User: The target is ATP-dependent DNA helicase DinG/DNA polymerase-3 subunit alpha from Bacillales, possibly a single domain of it.

Target sequence: MENEIVTVIDIETTGLDPQHDHITEIAAIRAEVGPGGYIREIGRFQTYVSLPPGVEIPEFITELTGIKAEDLRGAPHIASAKTSLRRFSLESTVVAHNAPFDLSFIPLPLFTLGFACTRAMSRLIDPDENASLAPSCERYGIQLNGHHRAMNDVEATLQLYAVLKEKAEVNGITYRNVVVDSPERPLTYTPPGAIVRTIMKTKEAV

Starting minibinder: MTVEEALERADHDRVPFAAAAELLKALLASGKAKVKVREIRDEDGRKLIDYVIEYKGYTFYFMVDPETGSVKVEFYINPNN

Backbone model:
């Protein structure tokens, strides 16, 4: 297992559709990850993102994320936020718990060393377990705080990645640039260069 | 507000651009920071002011939107890294 520079990202949005919804918050941690769960934090990135004129935050999004319209007033435009994130993530592997989602809003592959998806890693390593962030963190004793939701998710995802990376490498599981497609949760965006693994929910006799 | 106070608030609160603006302001006012400033363009061609600031072993990176005055705490490199 070799040391690796990663940028773990998480976004908050007005909804799930990158064609019609908008990013409201971006958080990231740049870190070195190595054997034995070694983590050295290099830096942090966090910003709110202003919405286009006339776009409102749905009330349920505010209840879910705690992000209010006044938090976004005066925040940078999405293009500016992406420019800053691109510089932050140079020469690193981009990590997200559901990378197809985050990368559908922020396609960063041209200036990164690829990506890893901790949800996909969890599906490959723990195939019978719930792969959502909270259950995955609970399984490995990783604390998931609720303060400043996006950055807290990034902190947890970094810890989870360090654990899952070691497990994948020890067990010879290919995880870099891997995404998972399944009947119960079909892939809606495939990052460029991704390796798609199809996983069936129920294993029946051959 | 001193640089040290602004840095502590930005790190402790994990608060995005409000704390970043105070940190940038304190760094610029300190007289002890090495500051590089340039204009860049975002993906839509909007002008941004790019600050790279060295202070007591830290390297800070800020991007400021001059139209809105908003400041991104883009990232920092800890001096022990």
């Amino acid at each position: 297992m070799e040391n690796e520079i990663v940028t773990v990202i998480d976004i908050e949005t007005t909804g799930l559709d990158p064609q019609h919804d908008h990013i409201t918050e971006i958080a990231a941690i740049r870190a070195e990850v190595g054997p034995g769960g070694y983590i050295r934090e290099i830096g942090r990135f966090q910003t709110y993102v202003s919405l286009p004129p006339g776009v409102e935050i749905p009330e349920f999004i505010t209840e879910l994320t705690g992000i209010k319209a006044e938090d976004l007033r005066g925040a940078p435009h999405i293009a500016s936020a992406k420019t800053s994130l691109r510089r932050f993530s140079l020469e690193s592997t981009v990590v997200a718990h559901n990378a197809p989602f985050d990368l559908s809003f922020i396609p960063l592959p041209l200036f990164t060393l690829g990506f890893a998806c901790t949800r996909a890693m969890s599906r490959l390593i723990d195939p019978d377990e719930n792969a959502s962030l909270a259950p995955s963190c609970e399984r490995y004793g990783i604390q998931l705080n609720g303060h400043h939701r996006a950055m807290n998710d990034v902190e947890a995802t970094l810890q989870l990645y360090a654990v899952l990376k070691e497990k994948a490498e020890v067990n010879g599981i290919t995880y870099r640039n891997v995404v998972v497609d399944s009947p119960e949760r079909p892939l809606t965006y495939t990052p460029p260069g991704a390796i798609v693994r199809t996983i069936m929910k129920t294993k029946e006799a051959v | 507000m001193t640089v040290e106070e602004a840095l502590e608030r930005a790190d402790h609160d994990r608060v995005p651009f409000a704390a970043a603006a105070e940190l940038l302001k304190a760094l610029l006012a300190s007289g002890k920071a090495k500051v590089k400033v340039r204009e860049i363009r975002d993906e839509d061609g909007r002008k941004l002011i790019d600050y790279v600031i060295e202070y007591k072993g830290y390297t800070f990176y800020f991007m400021v939107d001059p139209e809105t005055g908003s400041v991104k705490v883009e990232f920092y490199i800890n001096p022990n890294n």

All structures and binding effects discussed here are computed, not measured. What does the binder replacement I77K do in the first trial?

Expert: Computed binding goes down, so the start remains the current lead. This puts a charge in place of a hydrophobic side chain on strand 4, but neither design docks reliably enough for contacts to explain the drop.

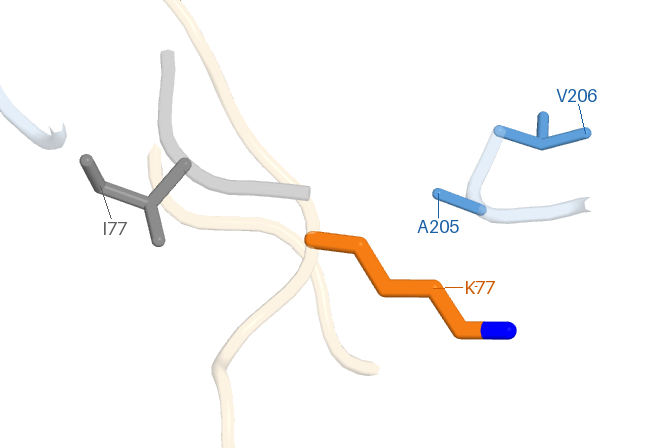
I77K near target A205 and V206, with the old binder laid onto the new pose, the old side chain gray, the new one orange and target residues blue. These views use one predicted model apiece and draw its polar contacts as dashes; a bond that most other predictions lack is treated as absent in the text.

User: What about D13A, in a binder loop?

Expert: Computed binding goes up, and this becomes the current lead. The binder now adopts a defined pose, although A13 makes no lasting target contact. Removing the negative charge may help indirectly.

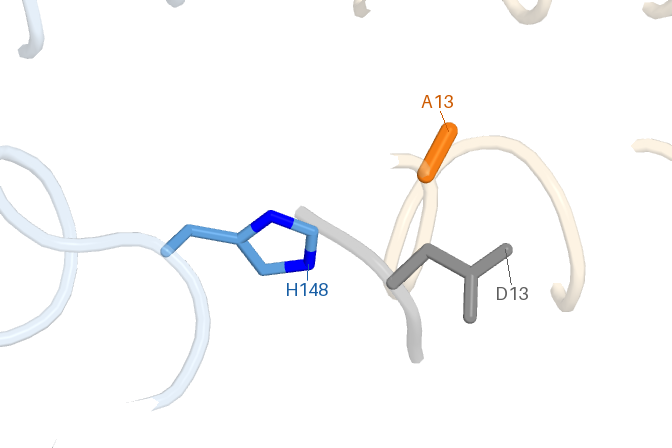
D13A near target H148, with the old binder laid onto the new pose.

User: How does Y76F on strand 4 fare?

Expert: It takes computed binding down. Y76 rests against target G43, and without its hydroxyl the pose becomes uncertain. The ring alone seems insufficient, so tyrosine stays.

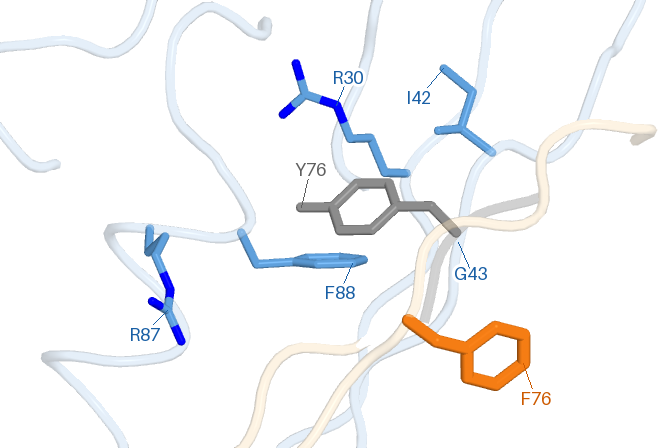
Y76F with target R30, I42, G43, R87 and F88.

User: And F75D, next door?

Expert: Computed binding goes down sharply. F75 lies against target R44, whereas the aspartate variant has no reliable placement. An acid could in principle pair with arginine, but the ring's broad surface appears more useful.

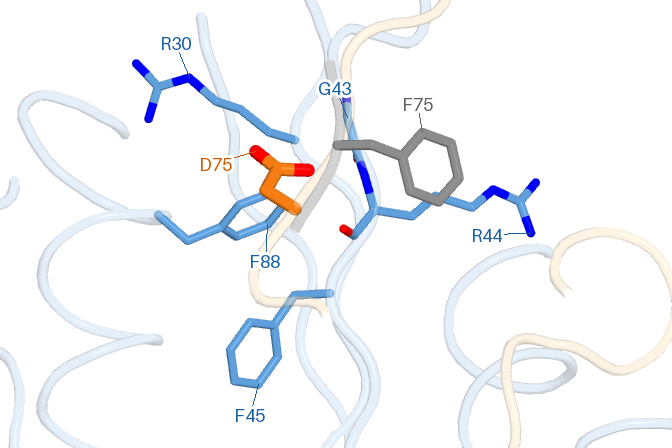
F75D laid onto the earlier pose, with target R30, G43, R44, F45 and F88.

User: What does F75I do there?

Expert: Again computed binding goes down, and F75 is kept. The pose is uncertain with isoleucine too, suggesting that a branched hydrophobic group cannot stand in for a flat ring against target R44.

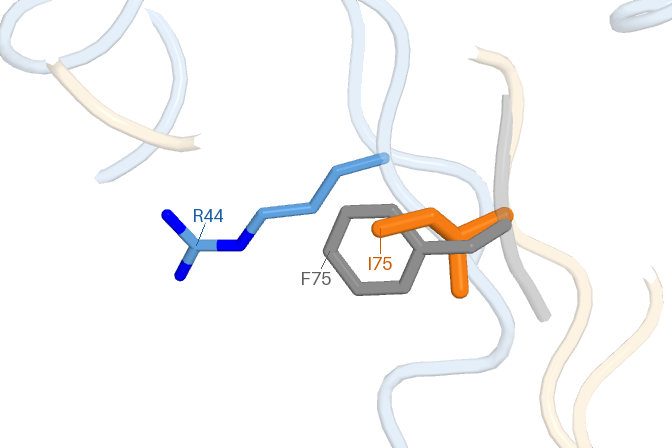
F75I beside target R44.

User: What happens with the loop replacement V15N?

Expert: Computed binding goes up, making D13A+V15N the current lead. Neither side chain touches the target consistently. Elsewhere, binder Y76 and N78 gain backbone hydrogen bonds to target R44 and I42, respectively, and Y76 also packs against R44, while binder L48 leaves target S80. The benefit may come from better strand pairing.

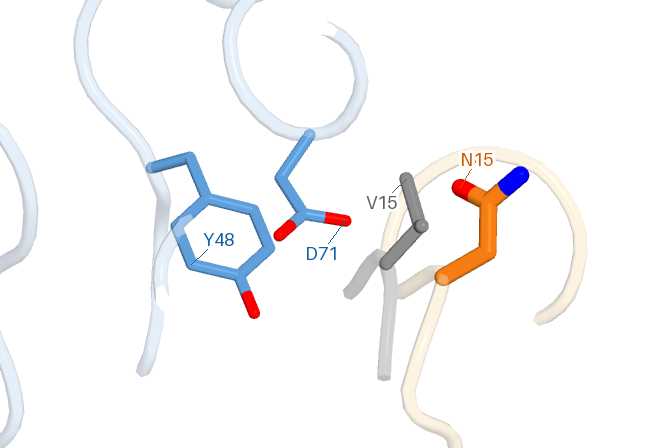
V15N with target Y48 and D71.

User: How about K72M on strand 4?

Expert: Computed binding goes up substantially, and K72M joins the current lead. Lysine touches target P76 and hydrogen-bonds to the G74 backbone. With methionine the pose shifts, and the side chain nestles among target F45, T47, P76, S80, A81 and S84. This partly nonpolar pocket probably suits a flexible, uncharged chain. Binder E74 also gains a hydrogen bond to target S84, while binder V73 loses its packing against target F45 and P76.

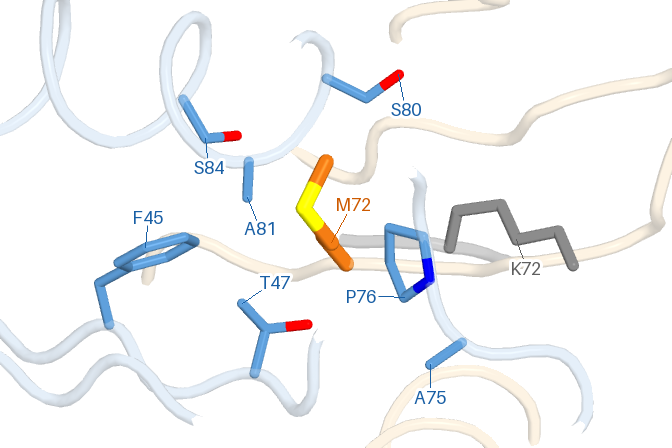
K72M among target F45, T47, A75, P76, S80, A81 and S84.

User: What does the loop trial R14A show?

Expert: Computed binding is about the same, so R14 stays. Alanine keeps the backbone hydrogen bond to target Y48 but loses a salt bridge to D71 and a hydrogen bond to the G66 backbone. Relief of repulsion from target R149 may offset those losses.

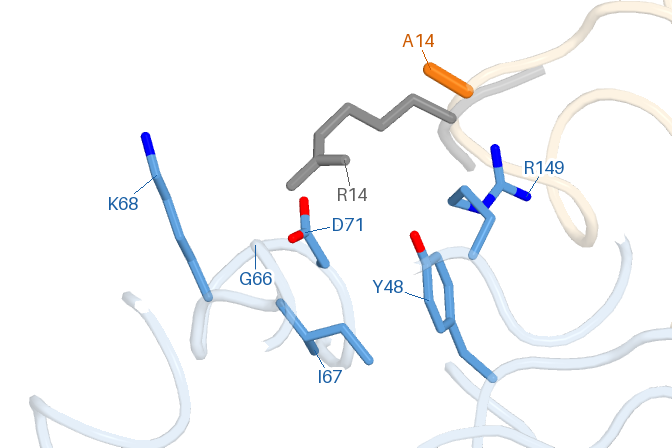
R14A with target Y48, G66, D71 and R149.

User: And F17N, on helix 2?

Expert: It sends computed binding up by a wide margin and is carried into the current lead. Phenylalanine only grazes target G74, whereas asparagine hydrogen-bonds to target T47 and the Y48 backbone and touches P76. A small amide seems well matched to these polar groups. Binder H12 also gains a hydrogen bond to target E155, and binder P16 and S70 settle against target T47 and A75, respectively.

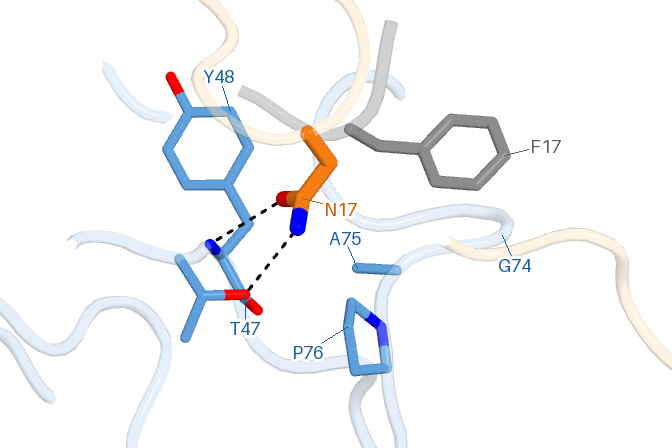
F17N with target T47, Y48, G74, A75 and P76.

User: What comes of E74W on strand 4?

Expert: Computed binding goes down, so E74 is retained. Both side chains contact target F45, S84, R87 and F88, but only glutamate hydrogen-bonds to S84 and forms a salt bridge with R87. Extra bulk apparently cannot make up for those polar interactions.

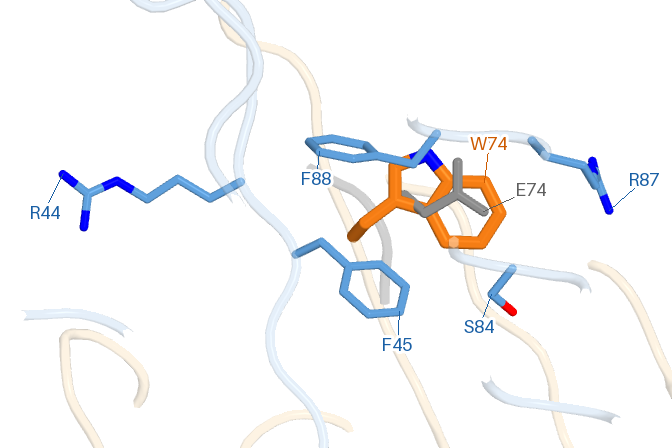
E74W with target R44, F45, S84, R87 and F88.

User: How does P16Q on helix 2 compare?

Expert: Computed binding holds roughly steady, and P16 stays. Proline lies against target Q46, T47 and Y48, while glutamine reaches only Q46. Other contacts also lapse, including the bond from binder H12 to target E155, so the contacts do not explain this tolerance.

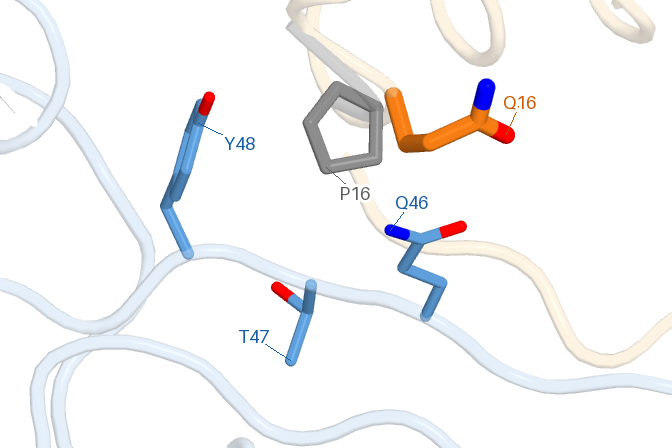
P16Q beside target Q46, T47 and Y48.

User: What about V73S on strand 4?

Expert: With serine, computed binding goes down, leaving the current lead unchanged. Either residue only brushes target R44, F45 and Q46. Binder H12 loses its bond to target E155, and binder E74 its packing against target R87. Valine's preference for strands may help hold this segment in shape.

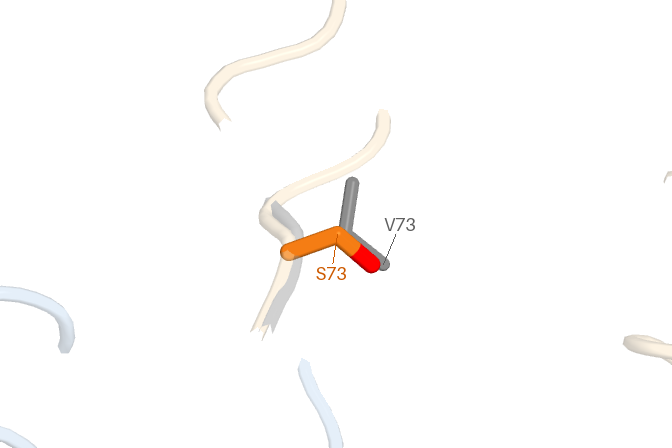
V73S, with no target residue close enough to draw.

User: And Y61D on strand 3?

Expert: There is little change in computed binding, so Y61 remains. Packing against target R87 gives way to a salt bridge with it, while binder E74 loses packing against target S84 and R87. The gain and losses may cancel.

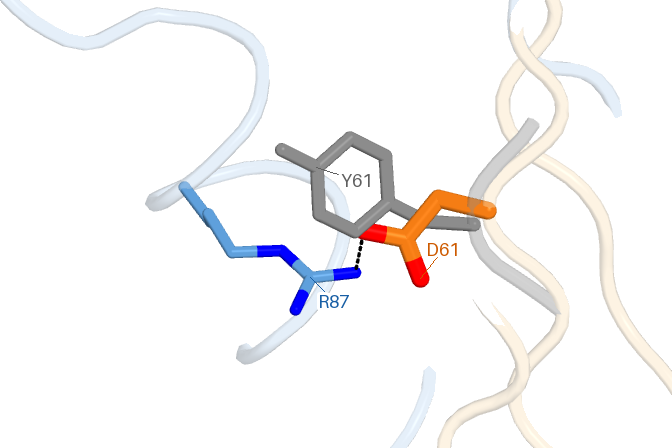
Y61D beside target R87.

User: What does M63Q do on the same strand?

Expert: Computed binding stays about level, and M63 is kept. Methionine sits against target T83 and S84, whereas glutamine hydrogen-bonds to S84. Binder E74 loses its own bond to S84 and its packing against target R87, so the serine may simply be changing partners.

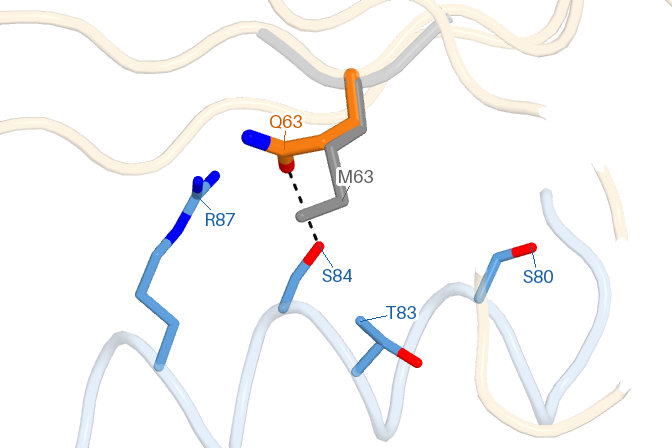
M63Q with target S80, T83, S84 and R87.

User: How does V73F turn out?

Expert: Computed binding goes down, so valine stays. The ring makes only glancing contact with target F45 and Q46. Binder D11 and F75 gain contacts with target R44, but binder R46 loses a hydrogen bond to target H77, and binder E74 loses packing against target S84 and R87. As with serine, the cost may be indirect, through the loss of a beta-branched residue that supports the strand.

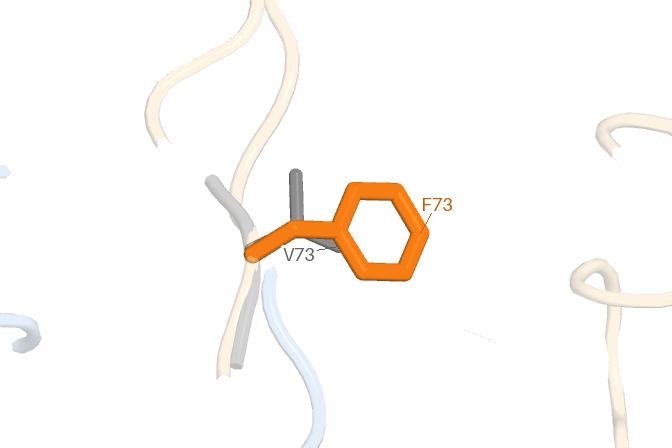
V73F, with no target residue near enough to show.

User: What is the effect of Y61F?

Expert: Computed binding is essentially unchanged, and the replacement is not adopted. Both rings lean on target R87, so the hydroxyl seems dispensable.

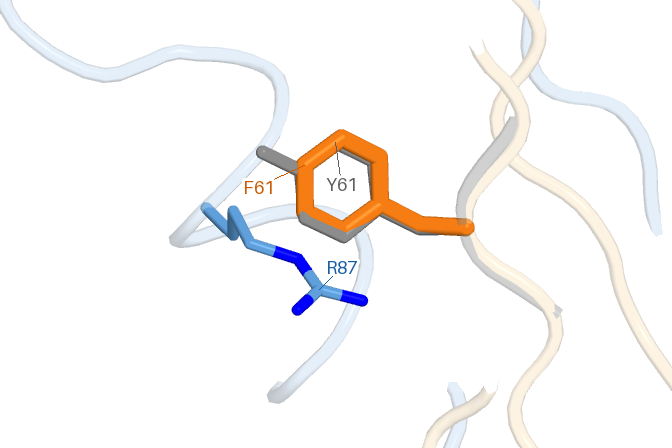
Y61F beside target R87.

User: And R14K?

Expert: It leaves computed binding about where it is, so R14 remains. Lysine keeps the backbone bond to target Y48, but the salt bridge to target D71 disappears, as does the bond from binder H12 to target E155. Together with R14A, this suggests that the side chain matters little here.

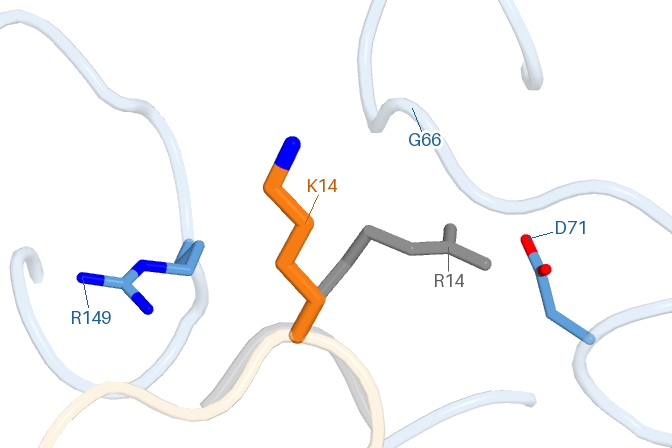
R14K with target G66, D71 and R149.

User: Which design ranks best overall?

Expert: D13A+V15N+F17N+K72M does, with computed binding far above the start and a confidently predicted interface.

Its sequence: MTVEEALERADHARNPNAAAAELLKALLASGKAKVKVREIRDEDGRKLIDYVIEYKGYTFYFMVDPETGSVMVEFYINPNN

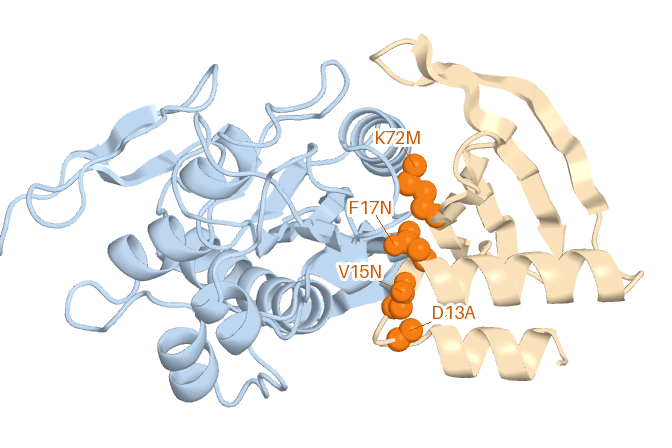
The whole final complex, with the target pale blue, the binder pale orange and side chains that differ from the start as orange spheres.

User: What does this target want from a binder?

Expert: The predictions most strongly favor a flexible nonpolar side chain, methionine, at binder position 72, in the pocket around target F45, P76 and A81, and a small amide at 17, bonding to target T47 and Y48. They also favor glutamate at 74, facing target S84 and R87.

Strand 4 pairs with the backbone of target I42 and R44, and it does best with binder V73, F75, Y76 and I77. In the binder loop, A13 and N15 appear to help indirectly. Positions 14, 16, 61 and 63 touch the target but tolerate the replacements tried.

For better predicted binding, avoid lysine at 72, bulky aromatics at 17 or 74, serine or phenylalanine at 73, and the loss of either the ring at 75 or the hydroxyl at 76.